Reading an antibody interface on a bacteriophage protein

The surface that the starting antibody covered was largely helical, with a short connecting loop, and it mixed small and branched hydrocarbon side chains with charges of both signs. It belonged to a bacteriophage protein, and the binder was an Fv, a pair of heavy-chain and light-chain variable domains. Every structure and outcome described here came from computation, and no affinity was measured.

Target sequence: MGFGVDKIDRQSWLVKFRRAKCQDTLDTMRDAAIRNYEGNIRVIADIVLAHEARETEIEKGMFCRIAR

Starting antibody: VH: QVQLVQSGAEVKKPGSSVKVSCKASGYTLTYIFIHWVRQAPGQGLEWMGVILLHTGSTDYNQRFKGRVTITADESTSTAYMELSSLRSEDTAVYYCARMRPSDQSLDYWGQGTLVTVSS VL: DIVMTQTPLSLSVTPGQPASISCRSSRSFVDDDGDTYLHWYLQKPGQSPQLLIYKVSNRAIGVPDRFSGSGSGTDFTLKISRVEAEDVGVYYCSQSDLVLITFGQGTKLEIK

Backbone model:
């Protein structure tokens, strides 16, 4: 249960994806992350979910963690 | 429109294997998760496993104890489910379904493939 | 293993009357993002299952608003405010933990 640890959990991926300024960069980061974790479909699912969360932040012009 | 088209019904003898195909088309998502779910006659739904088409990465229901193998051919957008050491209780309709990653729901289902295991 | 228990297993409803189906999980879980990946499916006679409600309370595209979902923790409910003849079939709840899926045993709804 402590495996949602900082390096590979959904929140950690979202933090990393927040470096992306545009959709193309975000998609490139997602694809690279997935390649690094081939064979671990649970990690890949978290990557995809974090990517979608970051897409929403970019579309809304918001940073979800700093929602002000 | 997303479509999942499965291979036709099969009749098998106990101890043999069956391989069911599921061809995905009409999708707009870059990464596609295909789940396999079976339903014995008059019974409920039982999850068997999942594959990500692009990478071939899988996970399985432990209850099948390695009798199920899920594979993919990305070039044809086709997932395959092979169940070995068939028994009469494996008689069921086998479905493939696409998982929507954002909510983990199964939003599109194949038409089902009846596999009958009889001596 | 998570077990999803539905009650009732069968119900017969007069058209226009409400229906309620309960789904209980053997243990509570909430995903890292605070979401609960509990879904409802309807399998009409002779058809494949179809998504009805996702993430507890969200209706899938094309699903009438007489269907509603609610719940939290281990207890979830599907309600149909006024049952119509087209609602016959078997209703399944499911719970997803990332890619792992568990289904309830199903609730058969019939019109009397």
């Amino acid at each position: 249960m402590g495996f949602g640890v900082d390096k590979i959990d959904r929140q950690s991926w979202l933090v990393k994806f927040r470096r992306a300024k545009c959709q193309d960069t975000l998609d490139t980061m997602r694809d690279a992350a997935i390649r690094n974790y081939e064979g671990n479909i649970r990690v890949i699912a978290d990557i995809v979910l974090a990517h979608e969360a970051r897409e929403t932040e970019i579309e809304k012009g918001m940073f979800c963690r700093i929602a002000r | 429109q997303v479509q999942l088209v499965q291979s036709g019904a099969e009749v098998k003898k106990p101890g043999s294997s069956v391989k069911v195909s599921c061809k995905a088309s009409g999708y707009t998502l870059t990464y596609i998760f295909i789940h396999w779910v079976r339903q014995a006659p008059g019974q409920g739904l039982e999850w068997m496993g999942v594959i990500l088409l692009h990478t071939g990465s899988t996970d399985y229901n432990q209850r099948f104890k390695g009798r199920v193998t899920i594979t993919a051919d990305e070039s044809t957008s086709t997932a395959y489910m092979e169940l070995s050491s068939l028994r009469s209780e494996d008689t069921a309709v086998y479905y493939c379904a696409r998982m929507r990653p954002s909510d983990q729901s199964l939003d599109y289902w194949g038409q089902g493939t009846l596999v009958t295991v009889s001596s | 293993d998570i077990v999803m228990t539905q009650t009732p297993l069968s119900l017969s409803v007069t058209p226009g009357q409400p229906a309620s189906i309960s789904c209980r999980s053997s243990r509570s879980f909430v995903d890292d993002d605070g979401d609960t990946y509990l879904h409802w499916y309807l399998q009409k006679p002779g058809q494949s299952p179809q998504l009805l409600i996702y993430k507890v309370s969200n209706r899938a595209i094309g699903v009438p608003d007489r269907f509603s979902g609610s719940g939290s923790g281990t207890d979830f409910t599907l309600k149909i405010s006024r049952v119509e003849a087209e609602d016959v079939g078997v209703y399944y709840c499911s719970q997803s933990d990332l890619v792992l899926i568990t289904f309830g045993q199903g609730t058969k709804l019939e019109i009397k």

Residues are numbered sequentially along each chain, not by an antibody convention. A script chose the mutations, and each design was built on and compared with the best so far, called the incumbent.

The first design combined heavy-chain Tyr31Asp and Thr58Leu. Tyr31, in the CDR-H1 loop, had rested against target Arg30, Asp31 and Ile34 and hydrogen-bonded to that aspartate, while Thr58 in CDR-H2 only grazed target Ile41. Applied to the incumbent, the pair strongly disfavored predicted binding and was dropped. No reliable pose emerged. Replacing a ring with a carboxylate beside the target's Asp31 plausibly cost packing and added repulsion, although the leucine may have contributed.

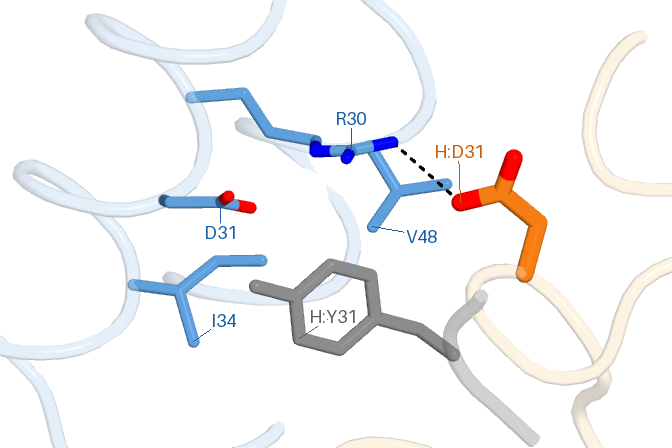
Heavy-chain Tyr31Asp with target Arg30, Asp31, Ile34 and Val48, showing the old side chain in gray, the new in orange and the target's residues in blue. The close-ups each come from a single predicted structure, whose polar contacts are dashed; the text goes by what most predictions agree on, which may be fewer bonds.

The second design paired heavy-chain Tyr31Met, at the same tyrosine, with light-chain Asp31Glu in CDR-L1, where the aspartate had formed a salt bridge with target Arg10. According to the structural model, binding was essentially unaffected, so the incumbent stayed. Methionine lay against target Arg30, Ile34 and Val48, while the glutamate hardly reached Arg10. Hydrophobic packing may have offset the lost polar contacts.

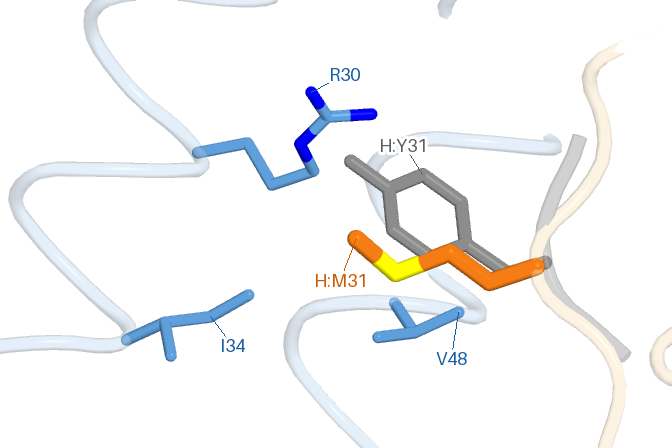
Heavy-chain Tyr31Met with target Arg30, Ile34 and Val48, the old binder overlaid on the new pose.

Next came heavy-chain Phe33Met and light-chain Leu98Ile. Phe33 in CDR-H1 had covered target Ile41, Ala45 and Val48, and Leu98 in CDR-L3 had leaned on target Arg42 and Asp46. The computed call was worse, and neither was kept. The complex could not be placed with confidence. Both mutations preserved hydrophobicity, so shape perhaps mattered at one or both sites.

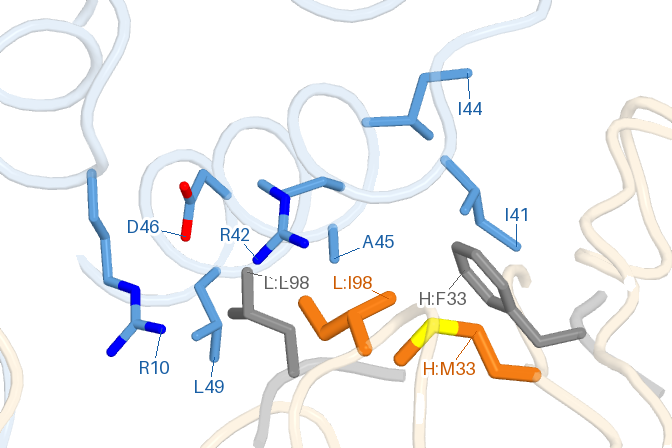
Light-chain Leu98Ile and heavy-chain Phe33Met with target residues including Ile41, Arg42, Ala45 and Asp46.

The fourth design carried heavy-chain Tyr31Phe and Thr58Tyr, removing the hydroxyl from the ring beside target Asp31 and enlarging the residue that brushed Ile41. The predicted effect on binding was null, and the incumbent remained. Phenylalanine lost the hydrogen bond but met target Arg30, Ile34 and Val48, while Tyr58 stayed peripheral. Light-chain Leu98 shifted onto target Ala45 and Leu49, possibly compensating.

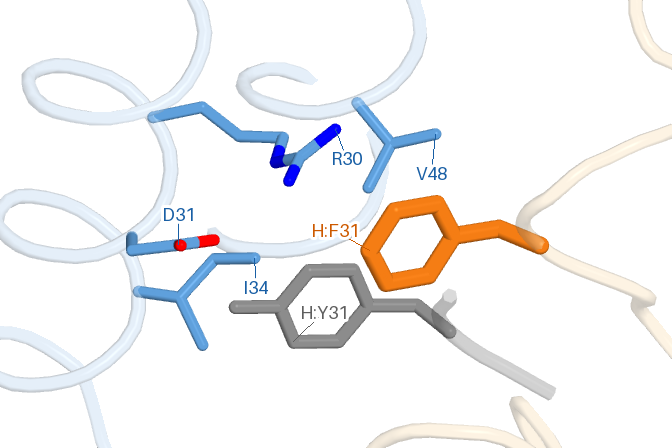
Heavy-chain Tyr31Phe with target Arg30, Asp31, Ile34 and Val48.

Heavy-chain Thr30Val and Phe33Trp followed. The threonine had only skimmed target Arg30, whereas the phenylalanine sat on Ile41, Ala45 and Val48. Introducing both was predicted to leave binding intact, which did not displace the incumbent. Val30 made no lasting contact, tryptophan covered target Ile41 and Ala45, and heavy-chain Tyr31 switched its hydrogen bonding to target Arg30 and His51. A larger ring apparently fitted, with some rearrangement.

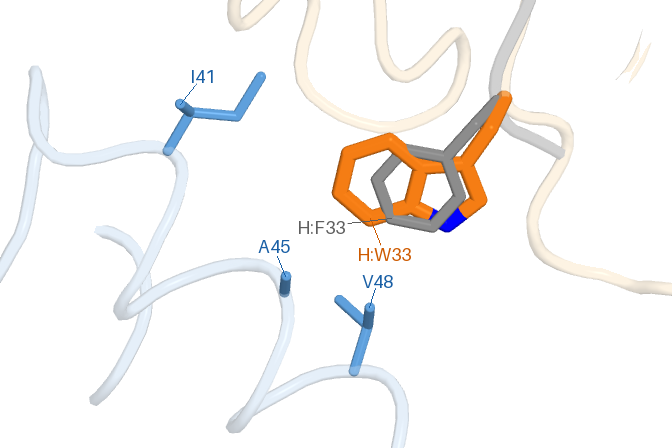
Heavy-chain Phe33Trp with target Ile41, Ala45 and Val48, the old binder overlaid on the new pose.

The sixth design joined heavy-chain Phe33Tyr to Thr58Tyr, altering both the ring on that hydrophobic patch and the marginal contact with target Ile41. On the incumbent, these heavily disfavored modelled binding and were discarded. There was no trustworthy pose to inspect. Since Thr58Tyr had been tolerated in another pairing, suspicion fell on Tyr33, whose hydroxyl may have been buried without a partner.

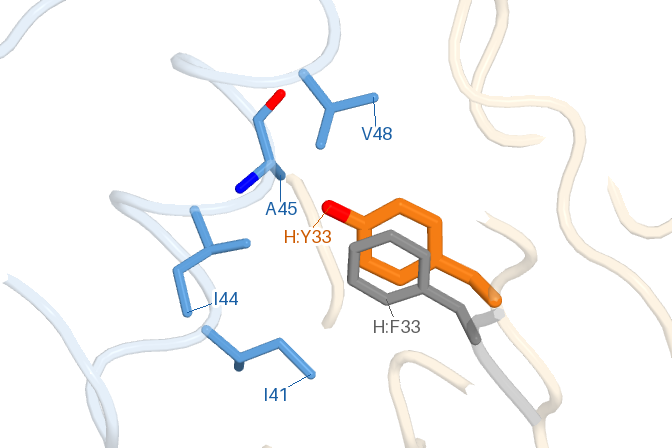
Heavy-chain Phe33Tyr with target Ile41, Ile44, Ala45 and Val48.

The seventh design changed CDR-H3 with heavy-chain Ser102Arg and Gln104Arg. The serine's backbone had hydrogen-bonded to target Glu52, and the glutamine had lightly touched Arg10 and Leu49. According to the model, binding increased greatly, and this design became the incumbent. Arg102 formed salt bridges with target Glu52, Glu55 and Glu59. Arg104 lay against Leu49, despite the like charge of target Arg10 nearby, and light-chain Leu98 gained contact with target Ala45, Val48 and Leu49. Charge complementarity and added packing probably outweighed the loss of light-chain Asp33 and Tyr37 bonds to Arg10.

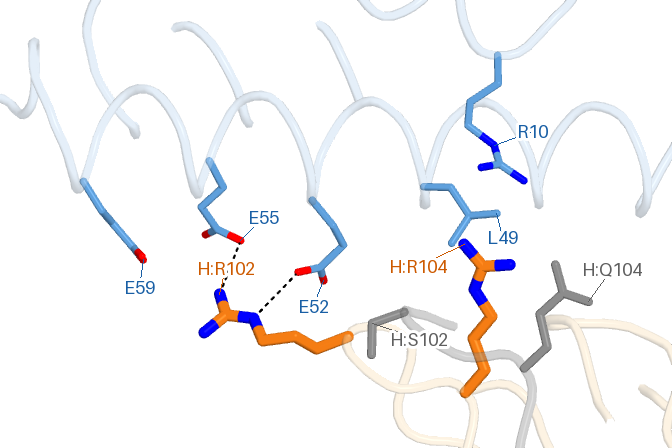
Heavy-chain Ser102Arg and Gln104Arg with target Arg10, Leu49, Glu52, Glu55 and Glu59.

Heavy-chain Leu52Asn and Arg104Tyr were then combined. Leu52 in CDR-H2 had contacted target Ile44, and Arg104 had covered Leu49. The predicted call was far worse, so both were rejected. Without a dependable pose, the cost of making a hydrophobic contact polar could not be separated from that of replacing a flexible chain with a ring.

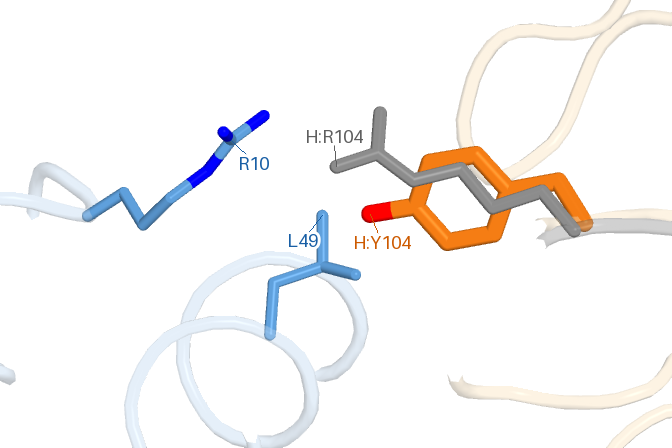
Heavy-chain Arg104Tyr with target Arg10 and Leu49, the variant overlaid on the earlier design's pose.

The ninth design made only heavy-chain Arg104Ser, shortening the side chain that lay on target Leu49 near Arg10. Its computed effect on binding was strongly unfavorable, and arginine stayed. Serine scarcely reached Leu49, and salt bridges from heavy-chain Asp59 to target Arg42 and from heavy-chain Arg102 to target Glu55 disappeared. The arginine's long stem was probably worth more than any repulsion cost.

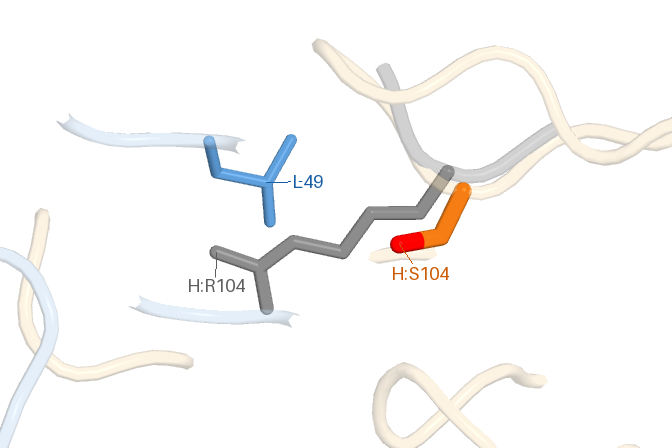
Heavy-chain Arg104Ser with target Leu49, the old binder overlaid on the new pose.

The tenth design paired heavy-chain Arg102Gly with light-chain Val99Ile. The arginine had engaged the target's glutamate cluster, and Val99 in CDR-L3 had nestled against target Ile41, Arg42 and Ala45. Introducing them was expected to lower binding sharply, and they were set aside. The pose shifted, glycine made no salt bridges, and isoleucine only brushed the valine's partners. Lost charge, a looser loop or extra bulk could each have contributed.

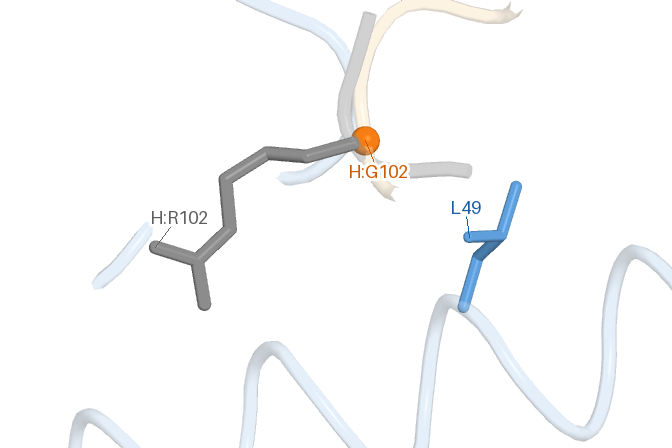
Heavy-chain Arg102Gly with target Leu49, the old binder overlaid on the new pose.

Heavy-chain Tyr31Asp returned alongside light-chain Val99Gln, replacing the ring on target Arg30, Asp31 and Ile34 and the valine on Ile41, Arg42 and Ala45. Applied to the incumbent, they strongly disfavored predicted binding and were not retained. No convincing pose was found. The echo of the first design implicated the new aspartate, though a polar glutamine may also have suited its site poorly.

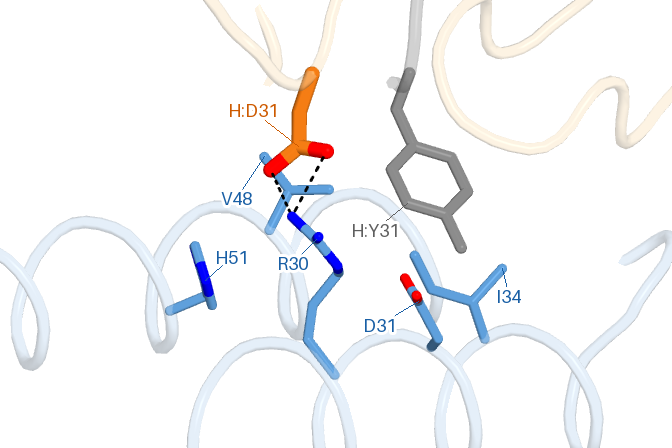
Heavy-chain Tyr31Asp with target Arg30, Asp31, Ile34, Val48 and His51.

The twelfth design brought heavy-chain Ser57Asp and Arg102Lys. Ser57 in CDR-H2 had hydrogen-bonded to the backbone of target Gly39 and touched Ile41, while Arg102 bridged to the glutamates. The structural model indicated increased binding, making this the incumbent. Asp57 kept the backbone bond and extended its packing to target Glu38 and Ile44. Lys102 lay against Glu52 and hydrogen-bonded to target Thr56. A closer fit at the target's loop may have helped, but neither mutation was tested alone, and the arginine's salt bridges were evidently dispensable here.

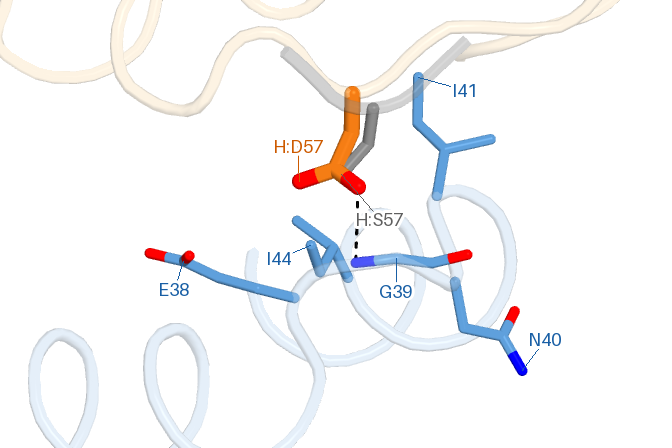
Heavy-chain Ser57Asp with target Glu38, Gly39, Asn40, Ile41 and Ile44.

Heavy-chain Tyr31Phe was next paired with light-chain Val99Thr. The tyrosine still hydrogen-bonded to target Asp31, and the valine sat against Ile41 and Arg42. The modelled call was worse, leaving the incumbent in place. Phenylalanine retained only target Arg30 and Ile34, and threonine only Ile41. Either the missing hydrogen bond or the more polar residue at light-chain position 99 could have been responsible.

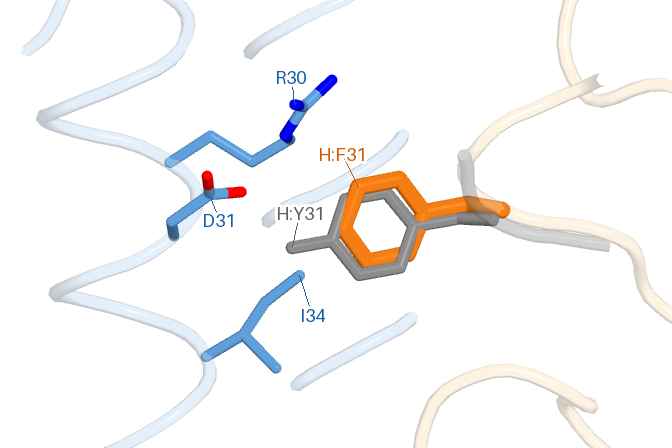
Heavy-chain Tyr31Phe with target Arg30, Asp31 and Ile34.

The fourteenth design made only light-chain Asp32Phe in CDR-L1, where the aspartate had formed a salt bridge with target Arg68. The predicted effect on binding was favorable, and it became the incumbent. The ring settled among target Arg10, Gln11, Leu14, Ala50 and Ala53, and light-chain Asp97 gained a salt bridge to Arg10. Covering this partly hydrophobic patch likely repaid the lost ion pair.

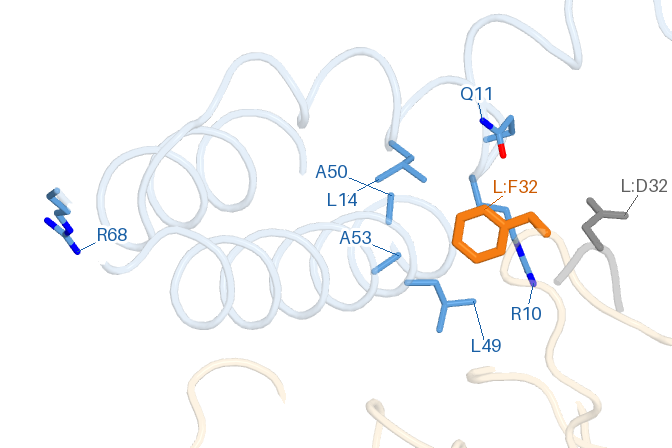
Light-chain Asp32Phe with target Arg10, Gln11, Leu14, Leu49, Ala50, Ala53 and Arg68.

Light-chain Asp31Glu was then tried alone, lengthening the side chain that paired with target Arg10. Introducing it was predicted to lower binding, so aspartate was kept. The salt bridge survived, but neighboring Phe32 lost target Leu14, Ala50 and Ala53. The extra methylene seemed to displace the ring, a cost that could not have arisen in the second design.

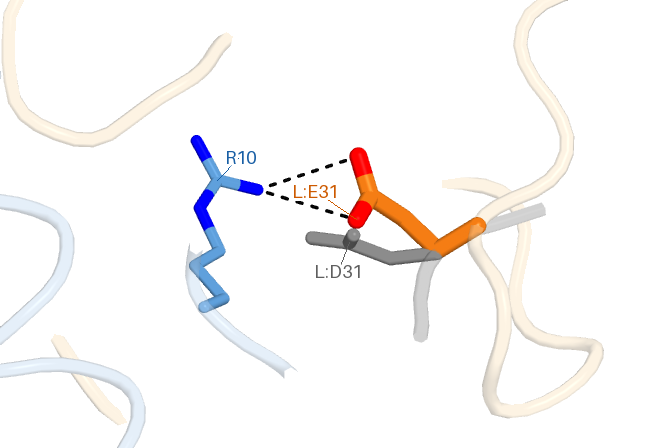
Light-chain Asp31Glu with target Arg10.

The sixteenth design made heavy-chain Asp59Ser in CDR-H2, where aspartate had touched target Ile41 and formed a salt bridge with Arg42. On the incumbent, this was computed to be binding-neutral and was not adopted. Serine only grazed Ile41, but light-chain Asp97 picked up a salt bridge to Arg42, perhaps substituting for the lost one.

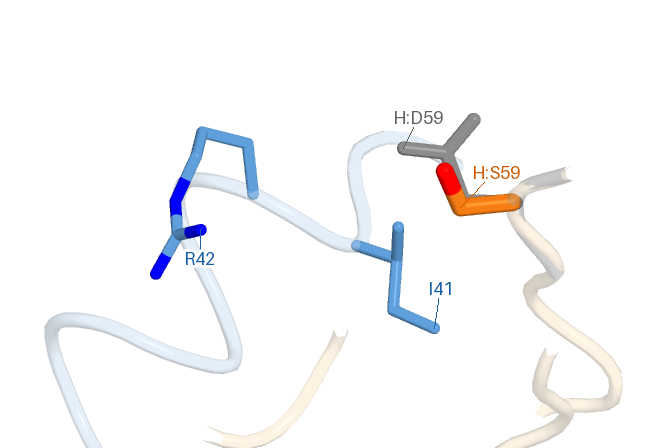
Heavy-chain Asp59Ser with target Ile41 and Arg42.

Heavy-chain Tyr31Phe then accompanied light-chain Phe32Ser, altering the residue bonded to target Asp31 and the ring on the patch around Leu14. According to the model, binding decreased, and the incumbent held. Serine hydrogen-bonded to target Arg10 but left the patch uncovered, and Phe31 lost contact with the target's Asp31. Both losses may have counted.

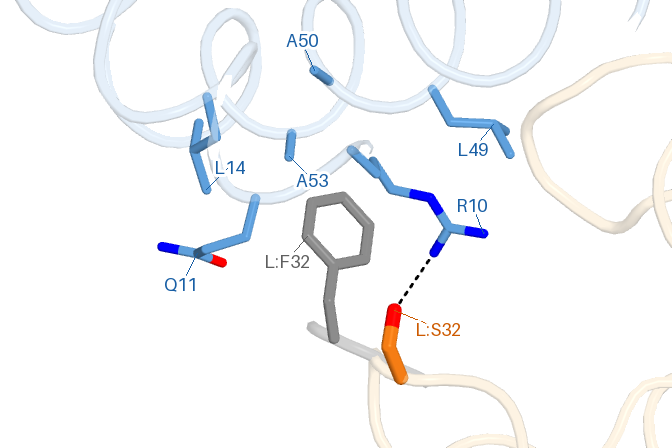
Light-chain Phe32Ser with target Arg10, Gln11, Leu14, Leu49, Ala50 and Ala53.

The eighteenth design made heavy-chain Tyr31Phe alone, removing just the hydroxyl from the residue bonded to target Asp31. The predicted call was worse, and tyrosine stayed. The ring met target Arg30, Ile34 and Val48, but the hydrogen bond vanished, as did heavy-chain Thr55's contact with target Glu38. The hydroxyl thus appeared useful in this setting, although earlier paired designs had tolerated its absence. This mutation might also have explained the setbacks in the thirteenth and seventeenth designs.

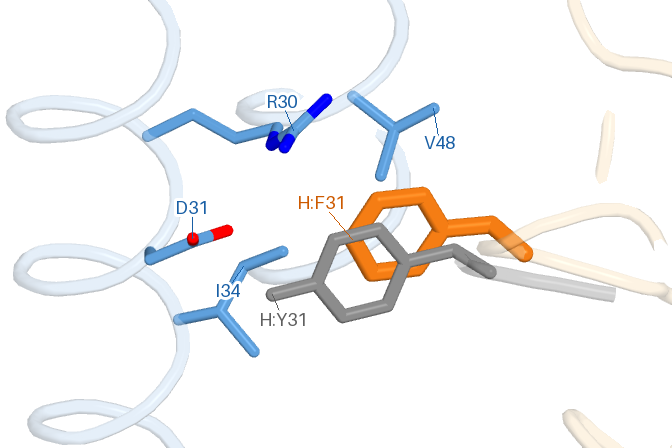
Heavy-chain Tyr31Phe with target Arg30, Asp31, Ile34 and Val48.

The best overall was the fourteenth design, carrying heavy-chain Ser57Asp, Ser102Lys and Gln104Arg with light-chain Asp32Phe. Its interface was confidently modelled, and its predicted binding far exceeded that of the start.

Final antibody: VH: QVQLVQSGAEVKKPGSSVKVSCKASGYTLTYIFIHWVRQAPGQGLEWMGVILLHTGDTDYNQRFKGRVTITADESTSTAYMELSSLRSEDTAVYYCARMRPKDRSLDYWGQGTLVTVSS VL: DIVMTQTPLSLSVTPGQPASISCRSSRSFVDFDGDTYLHWYLQKPGQSPQLLIYKVSNRAIGVPDRFSGSGSGTDFTLKISRVEAEDVGVYYCSQSDLVLITFGQGTKLEIK

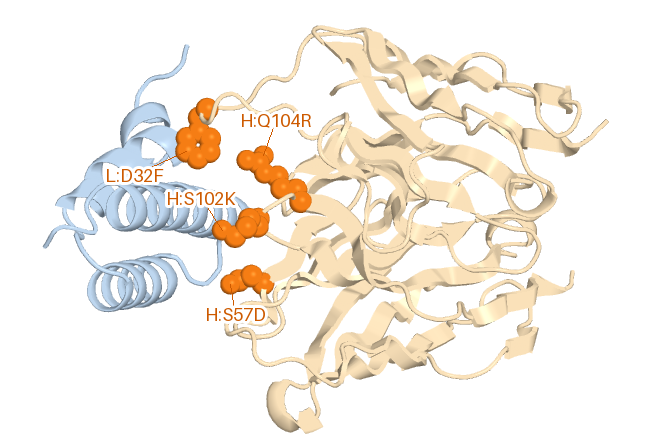
The whole final complex, with the target in pale blue, the binder in pale orange and side chains that differ from the start as orange spheres.

The predictions favored covering the target's hydrophobic stretch of Ile41, Ala45, Val48 and Leu49 with an aromatic ring at heavy-chain 33, leucine and valine at light-chain 98 and 99, and the long arginine at heavy-chain 104. They also favored phenylalanine at light-chain 32, over target Leu14, Ala50 and Ala53. Among polar contacts, they preferred tyrosine at heavy-chain 31 for target Asp31 and the short aspartate at light-chain 31 for target Arg10. Aspartate at heavy-chain 57, beside target Gly39, and a basic residue at heavy-chain 102, near the glutamates, featured in improved designs, though only through paired mutations. Heavy-chain Asp59 appeared replaceable.

The clearest changes to avoid, each predicted to hurt by itself in the design where it was tried, were serine at heavy-chain 104, phenylalanine at heavy-chain 31 and glutamate at light-chain 31 beside Phe32. With less certainty, the predictions also argued against aspartate at heavy-chain 31, tyrosine or methionine at heavy-chain 33, glycine at heavy-chain 102, and larger or more polar residues at light-chain 99.